Side-chain substitutions in a minibinder for a STAS/SEC14 domain protein

A site that mixes exposed hydrophobic side chains with charges of both signs requires a binder to cover the former without leaving the latter buried and unpaired. This was the problem posed by the target, a STAS/SEC14 domain-containing protein from Cytophagales. Every structure and binding outcome described here was computed, and none was measured.

Target sequence: MKSSENLFFENKNYHLYHLSDLNILVIEAKGLIQLEPAKEAWLKALDKAVEFNITKWIVDGTSIEIINPKANEWIVNEFFPLTVQKMTMKEKRLTANILPPRFYAEMNAKEVINKKLEHDASANKNEIQRDIRYFQNFDEAYDWIANYPDTDDQ

Starting binder: SEEERKKILKGWAPDMNEALKKAAKEAAKKFGIPEKDLQQIFKNIDKMNDEQKAEALRIAYALEALGLN

Computed backbone of the complex, before any changes:
């Protein structure tokens, strides 16, 4: 679980944990997310993921108030493609996203999920298989990602 | 602090405005919204104060965050 022993990076907006027992990366974000803290934290997370072959990511956004639009642009347009380039593991990539509860009440998630699945189907021809899910709290996210079936669990 | 928060959001207002209009353009393509209606949405975005822009953007980001990882 998240603890000071598993923390490997922190700054104004982020705490990063490596749960080494199950090889899970936790990205905890807080407050008004600024561009430079975001770049710093997400690149550190990627470095850790490449070093330890971490395919199980939990993005805990429970405490995010707002992401600076330039930071969001960088994450979407620069960071995401960089992960595709750098993470060459054959294992399925799992991402559990935790958003503030009010966002789920107001979110038209069906349409956004369908758009993301269409993009992933295209990229899937290009080497990446992923499962991306959304949760209201850390315990549910952890249960899903920790108990996800391996391809050879038969 | 609340004062620091408001100062930061005021400084972000032009970027929030641009991001909201970009999100509206993408939604218009997906749902076939006529250009006339899109221009009205832009005018509505321009009339939002900083807190309204931030709240609208939080919703847009929650939808977009489904595609970040």
């Amino acid at each position: 679980m998240k603890s000071s022993e598993n923390l490997f990076f922190e700054n104004k907006n982020y705490h990063l944990y490596h749960l080494s027992d199950l090889n899970i990366l936790v990205i905890e974000a807080k407050g008004l997310i600024q561009l430079e803290p975001a770049k710093e934290a997400w690149l550190k997370a990627l470095d850790k993921a490449v070093e330890f072959n971490i395919t199980k990511w939990i993005v805990d956004g429970t405490s995010i108030e707002i992401i600076n639009p330039k930071a969001n642009e960088w994450i979407v347009n620069e960071f995401f493609p960089l992960t595709v380039q750098k993470m060459t593991m054959k294992e399925k990539r799992l991402t559990a996203n935790i958003l503030p509860p009010r966002f789920y009440a107001e979110m038209n998630a069906k349409e956004v999920i369908n758009k993301k699945l269409e993009h992933d189907a295209s990229a899937n021809k290009n080497e990446i298989q992923r499962d991306i899910r959304y949760f209201q709290n850390f315990d549910e996210a952890y249960d899903w990602i920790a108990n996800y079936p391996d391809t050879d669990d038969q | 602090s609340e004062e620091e928060r408001k100062k930061i959001l005021k400084g972000w207002a032009p970027d929030m405005n641009e991001a909201l209009k970009k999100a509206a353009k993408e939604a218009a393509k997906k749902f076939g919204i006529p250009e006339k209606d899109l221009q009205q949405i832009f005018k509505n975005i321009d009339k939002m104060n900083d807190e309204q822009k931030a709240e609208a953007l939080r919703i847009a980001y929650a939808l977009e965050a489904l595609g970040l990882n």

The 69-residue binder faced the target with helix 1 (including positions 4 to 19) and helix 3 (including positions 50 to 66). Each variant was built on the baseline, the best design up to that point, and compared with it. All substitutions were in the binder.

(1) The first variant changed W to N at position 12, Y to V at 61 and L to W at 63. W12 had rested on target L32, I66 and N68, Y61 on target I66, I67 and N72, and L63 on target M107. Predicted affinity was lower, and the variant could not be placed reliably. Removing two aromatic rings may have left the patch around target I66 uncovered.

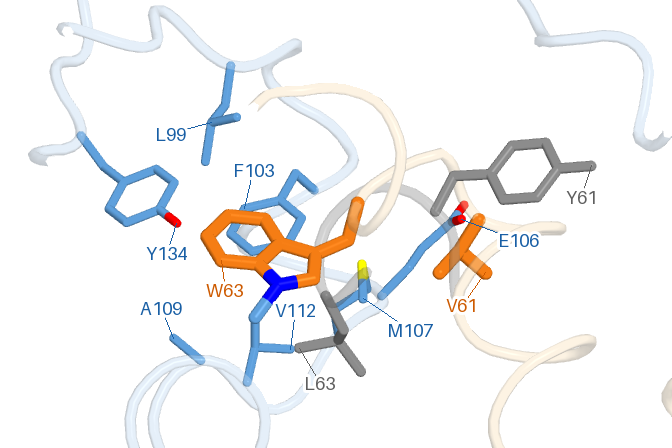
Y to V at 61 and L to W at 63 near target F103 and M107, with old side chains gray, new ones orange and target residues blue. Here and below, any dashes link polar atoms that lie close in one sampled model; the text follows the consensus of the predictions, so the two can differ.

(2) W to A at position 12, which had covered target L32, I66 and N68, was paired with G to L at loop position 67, which had grazed target K116. The predicted effect was negative, with no dependable binding mode. Losing the ring was a plausible cause, although it was not isolated.

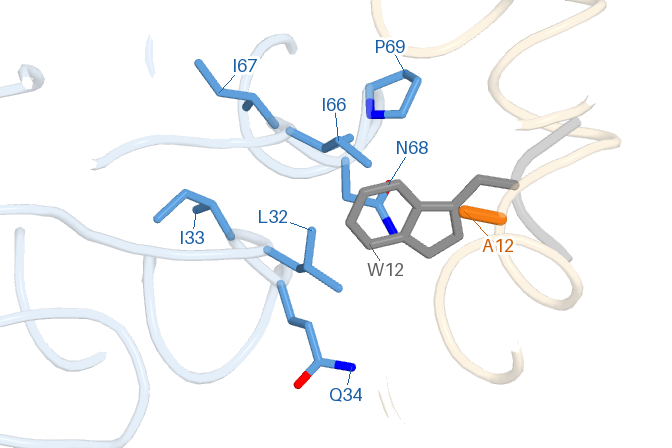
W to A at 12 beside target L32, I66 and N68.

(3) R to Y at position 5 accompanied Y to Q at 61. R5 had touched target L32 and formed a salt bridge with target E65, while Y61 had lain against target I66, I67 and N72. This variant came out ahead in the prediction and became the baseline. Y5 kept only L32, and binder R58 lost its hydrogen bond to the target E65 backbone. Q61, however, hydrogen-bonded to the backbone of target I67, perhaps satisfying an exposed polar group in that loop.

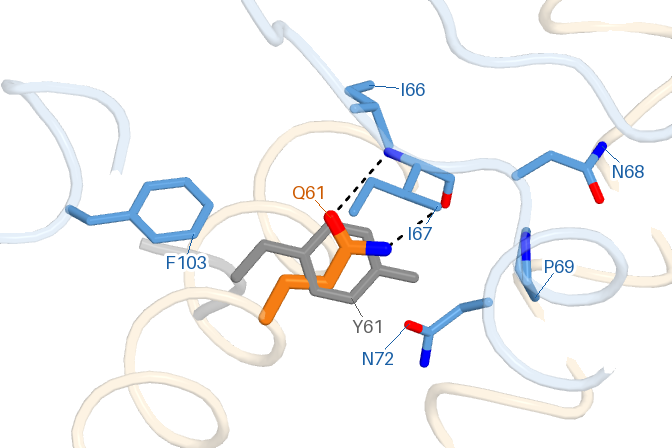
Y to Q at 61 near target I66, I67 and N72.

(4) The substitutions were R to E at position 58 and L to Y at 63. R58 had contacted target I66 and the like-charged R102, and L63 had contacted target M107. A predicted loss followed, and the placement was uncertain. Reversing the charge near R102 was not enough, possibly because target E65 was also nearby or because tyrosine fitted poorly.

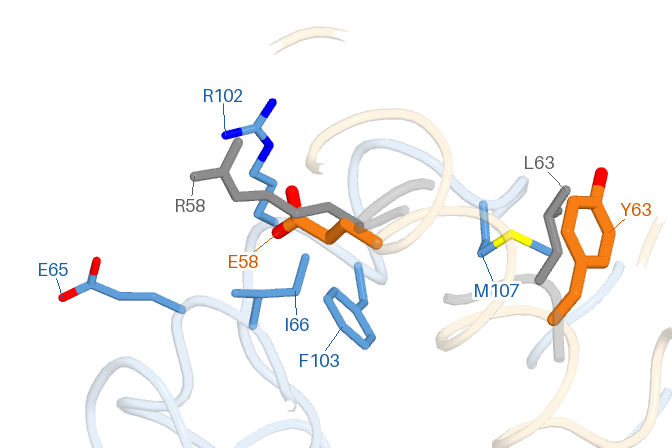
R to E at 58 and L to Y at 63 near target E65, R102 and M107.

(5) W to R at position 12 was tested alone. The tryptophan had spanned target L32, I33, Q34, I66, I67 and N68. Predicted affinity was far lower, and no credible complex emerged. A flexible, charged side chain probably could not replace a flat ring on this uncharged surface.

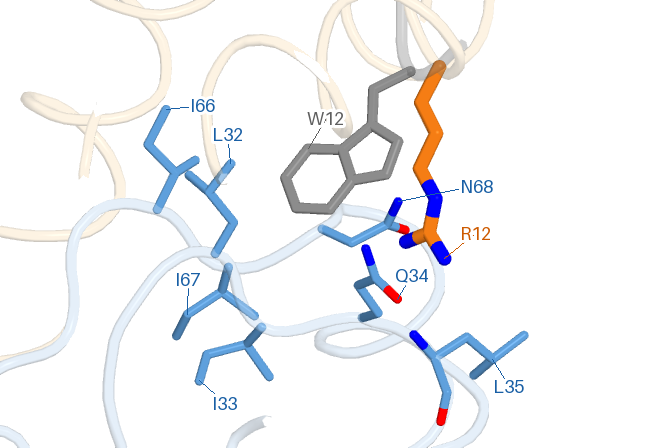
W to R at 12, overlaid on the earlier pose, beside target L32, Q34 and I66.

(6) L to M at position 66 altered a residue nestled against target L99, M107 and L117. The variant came out behind in the prediction. Methionine retained only M107, suggesting that branched leucine filled this hydrophobic space better.

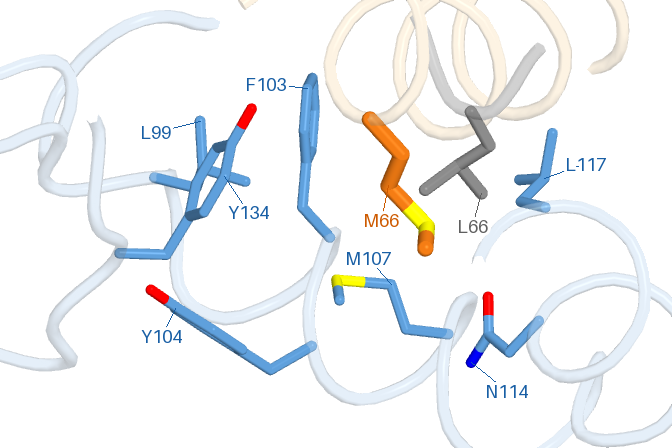
L to M at 66 near target L99, M107 and L117.

(7) D to W at position 15, previously against target P69 and K70, was combined with L to A at 63, previously against target M107. The result was a predicted loss. W15 lay on target N68 and K70, while A63 scarcely reached M107. Either the missing negative charge near K70 or the thinner hydrophobic contact could have been responsible.

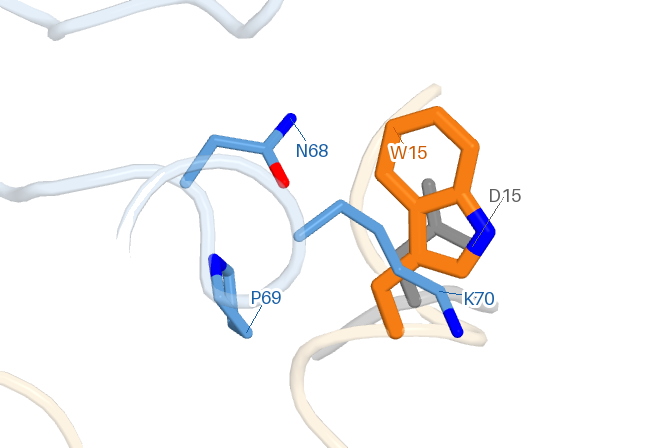
D to W at 15 beside target N68, P69 and K70.

(8) This variant carried E to Y at position 4 and L to Q at 68. E4 had formed a salt bridge with target K12, whereas L68 had no consistent partner. The predicted effect was strongly negative, and the binder's position was unresolved. The broken ion pair may have mattered, but the earlier contacts did not explain so large a loss.

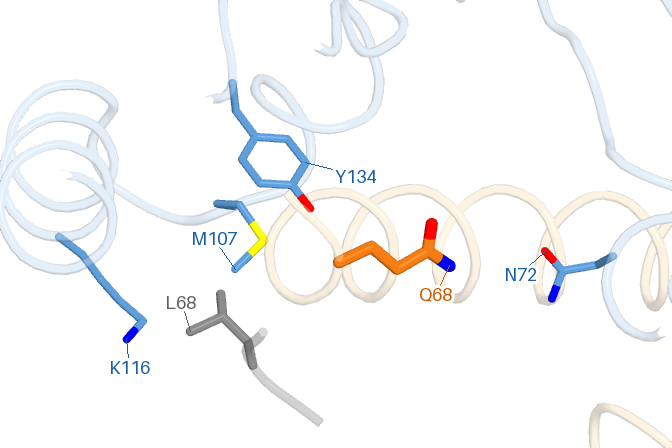
L to Q at 68, overlaid on the earlier pose, near target M107, K116 and Y134.

(9) E to R at position 4 replaced the partner of target K12, and I to M at 8 replaced a contact with target L32. Predicted affinity was lower, with no trustworthy placement. Arginine would be expected to repel K12, although the methionine may also have contributed.

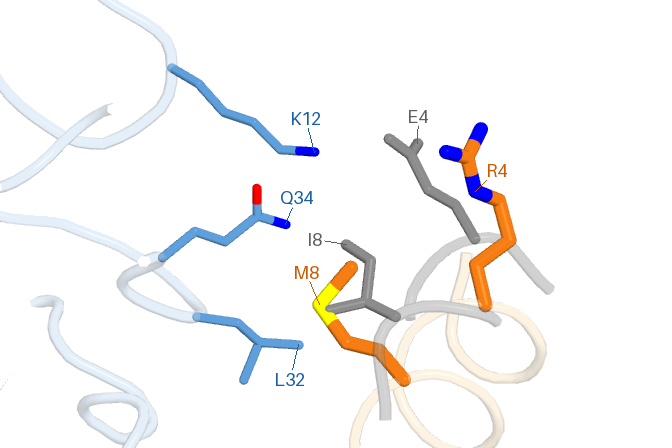
E to R at 4 and I to M at 8 near target K12, L32 and Q34.

(10) Y to R at position 5, which had touched target L32, came with A to K at 62, which had touched target F103. Predicted affinity was essentially unchanged, and the baseline was kept. R5 regained its salt bridge with target E65, K62 stayed on F103, and binder L9 reached L32. These additions evidently brought no net benefit in this setting.

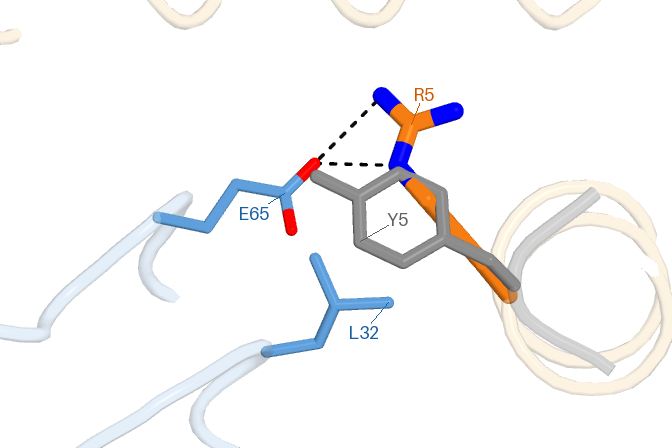
Y to R at 5 beside target L32 and E65.

(11) Three substitutions were combined: W to F at position 12, A to S at 19 and A to K at 62. The old residues had contacted the target's L32 to Q34 and I66 to N68 loops, P69 and F103, respectively. A predicted gain made this the baseline. The binder shifted, with F12 keeping all of the tryptophan's partners except I67, and S19 staying on P69. K62 added a salt bridge to target E106 and a hydrogen bond to the target A105 backbone. Binder D15 left P69 and hydrogen-bonded to N68. The smaller ring may have allowed this reseating, but no substitution could be credited alone.

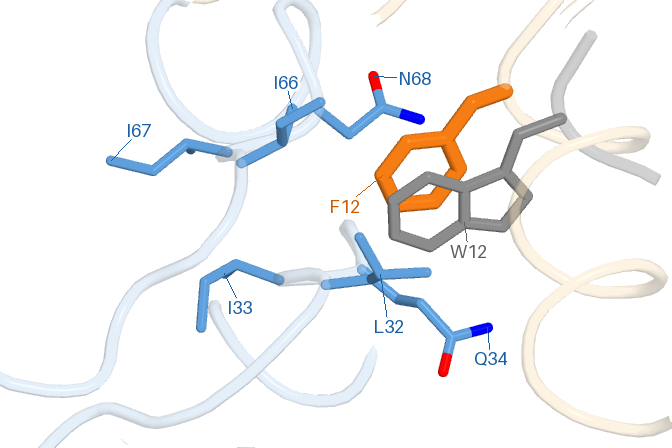
W to F at 12 beside target L32, Q34, I66 and N68.

(12) Y to R at position 5, still against target L32, was now paired with A to F at 65, which had touched target F103 and K116. The predicted effect was positive, and both were carried forward. R5 again paired with target E65, while F65 extended to target L99 and Y134 and made a backbone hydrogen bond to K116. Binder K62 also hydrogen-bonded to the F103 backbone. The ring probably filled hydrophobic space that alanine had left open.

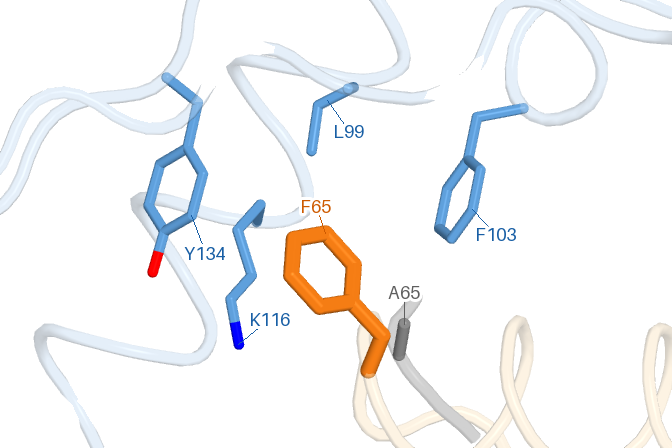
A to F at 65 among target L99, F103, K116 and Y134.

(13) The sole substitution was R to K at position 58, where arginine had rested on target I66 and R102. Predicted affinity was higher, and lysine entered the baseline. K58 kept both partners, added target E65 and made a backbone hydrogen bond with R102. Its slimmer tip may have fitted more easily between these oppositely charged residues.

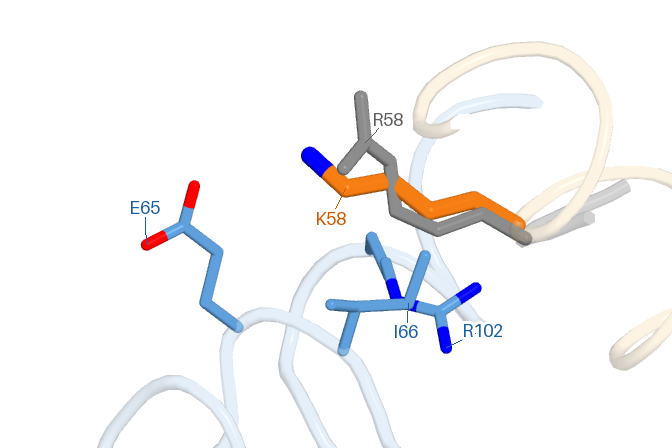
R to K at 58 near target E65, I66 and R102.

(14) A to V at position 54 was combined with F to Y at 65. A54 had only brushed target I66, and F65 had lain among target L99, F103, K116 and Y134. The pair came out ahead in the prediction and was retained. V54 packed against I66, while Y65 kept the same partners. Binder K58 gained a salt bridge with target E65, and binder L66 reached F103, although binder E55 now sat near the like-charged E65. Better coverage of I66 was one possible explanation.

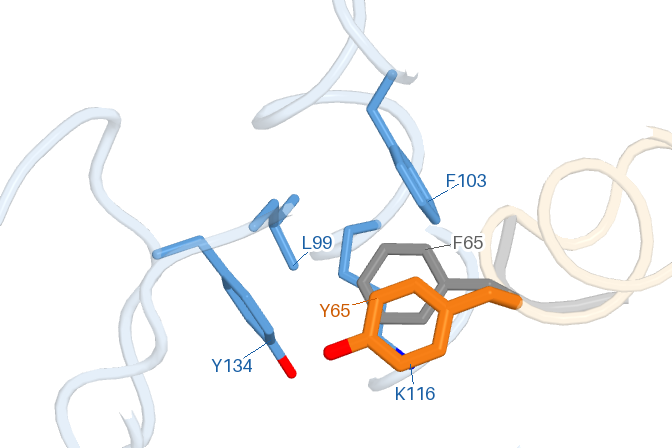
F to Y at 65 among target L99, F103, K116 and Y134.

(15) D to P at position 50, which had no lasting target contact, accompanied K to A at 62, which had lain on target F103 and hydrogen-bonded to its backbone. The predicted loss was large. A62 still touched F103 but lacked the hydrogen bond, and P50 remained clear of the target. The missing bond, proline's effect on helix 3, or both could have been the cause.

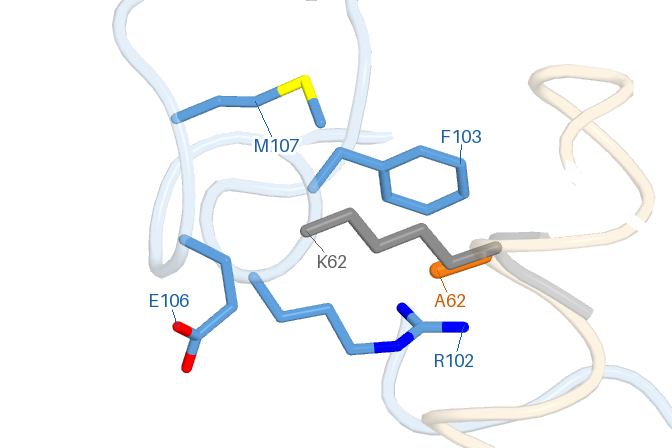
K to A at 62 near target R102, F103 and E106.

(16) The substitutions were D to L at position 15 and Y to F at 65. D15 had hydrogen-bonded to target N68 and touched K70, and Y65 had contacted target L99, F103, K116 and Y134. Predicted affinity was much lower. F65 kept those partners, but L15 lay on P69 and K70 without the hydrogen bond. Binder E18 lost its salt bridge to K70, and binder L66 left F103. Disruption of the polar contacts seemed the likelier cause, though the tyrosine hydroxyl may also have mattered.

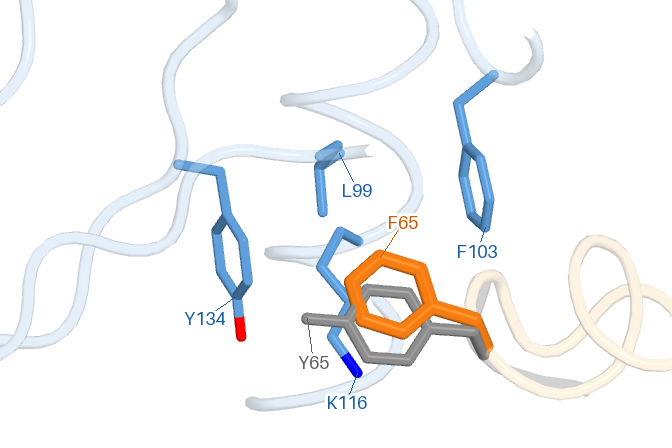
Y to F at 65 among target L99, F103, K116 and Y134.

The best design overall was variant 14, with a confidently modelled interface and a predicted affinity far above that of the start.

Final binder: SEEERKKILKGFAPDMNESLKKAAKEAAKKFGIPEKDLQQIFKNIDKMNDEQKVEALKIAQKLEYLGLN

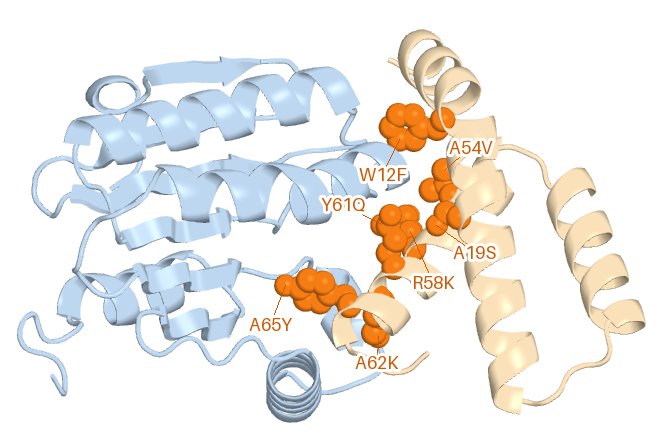
The final complex, with the target pale blue, the binder pale orange and side chains differing from the start as orange spheres.

The predictions favored two hydrophobic anchors in the binder. One was an aromatic ring at position 12, phenylalanine in the best design, over target L32 and I66, flanked by I8 and V54. The other was an aromatic ring at 65 against target L99, F103 and Y134, with leucine rather than methionine at 66.

Around these, the predictions favored polar binder residues with specific partners: E4 for target K12, D15 for target N68, lysine rather than arginine at 58 for target E65 and R102, and Q61 and K62 for the target backbone at I67 and F103. Position 5 accepted arginine or tyrosine. They disfavored arginine at 12 and, in combination with other changes, small residues at 12, loss of the acid at 4 or 15, glutamate at 58, replacement of L63, and proline at 50 with alanine at 62. Only the preferences concerning arginine at 12, lysine at 58 and leucine at 66 rested on single substitutions.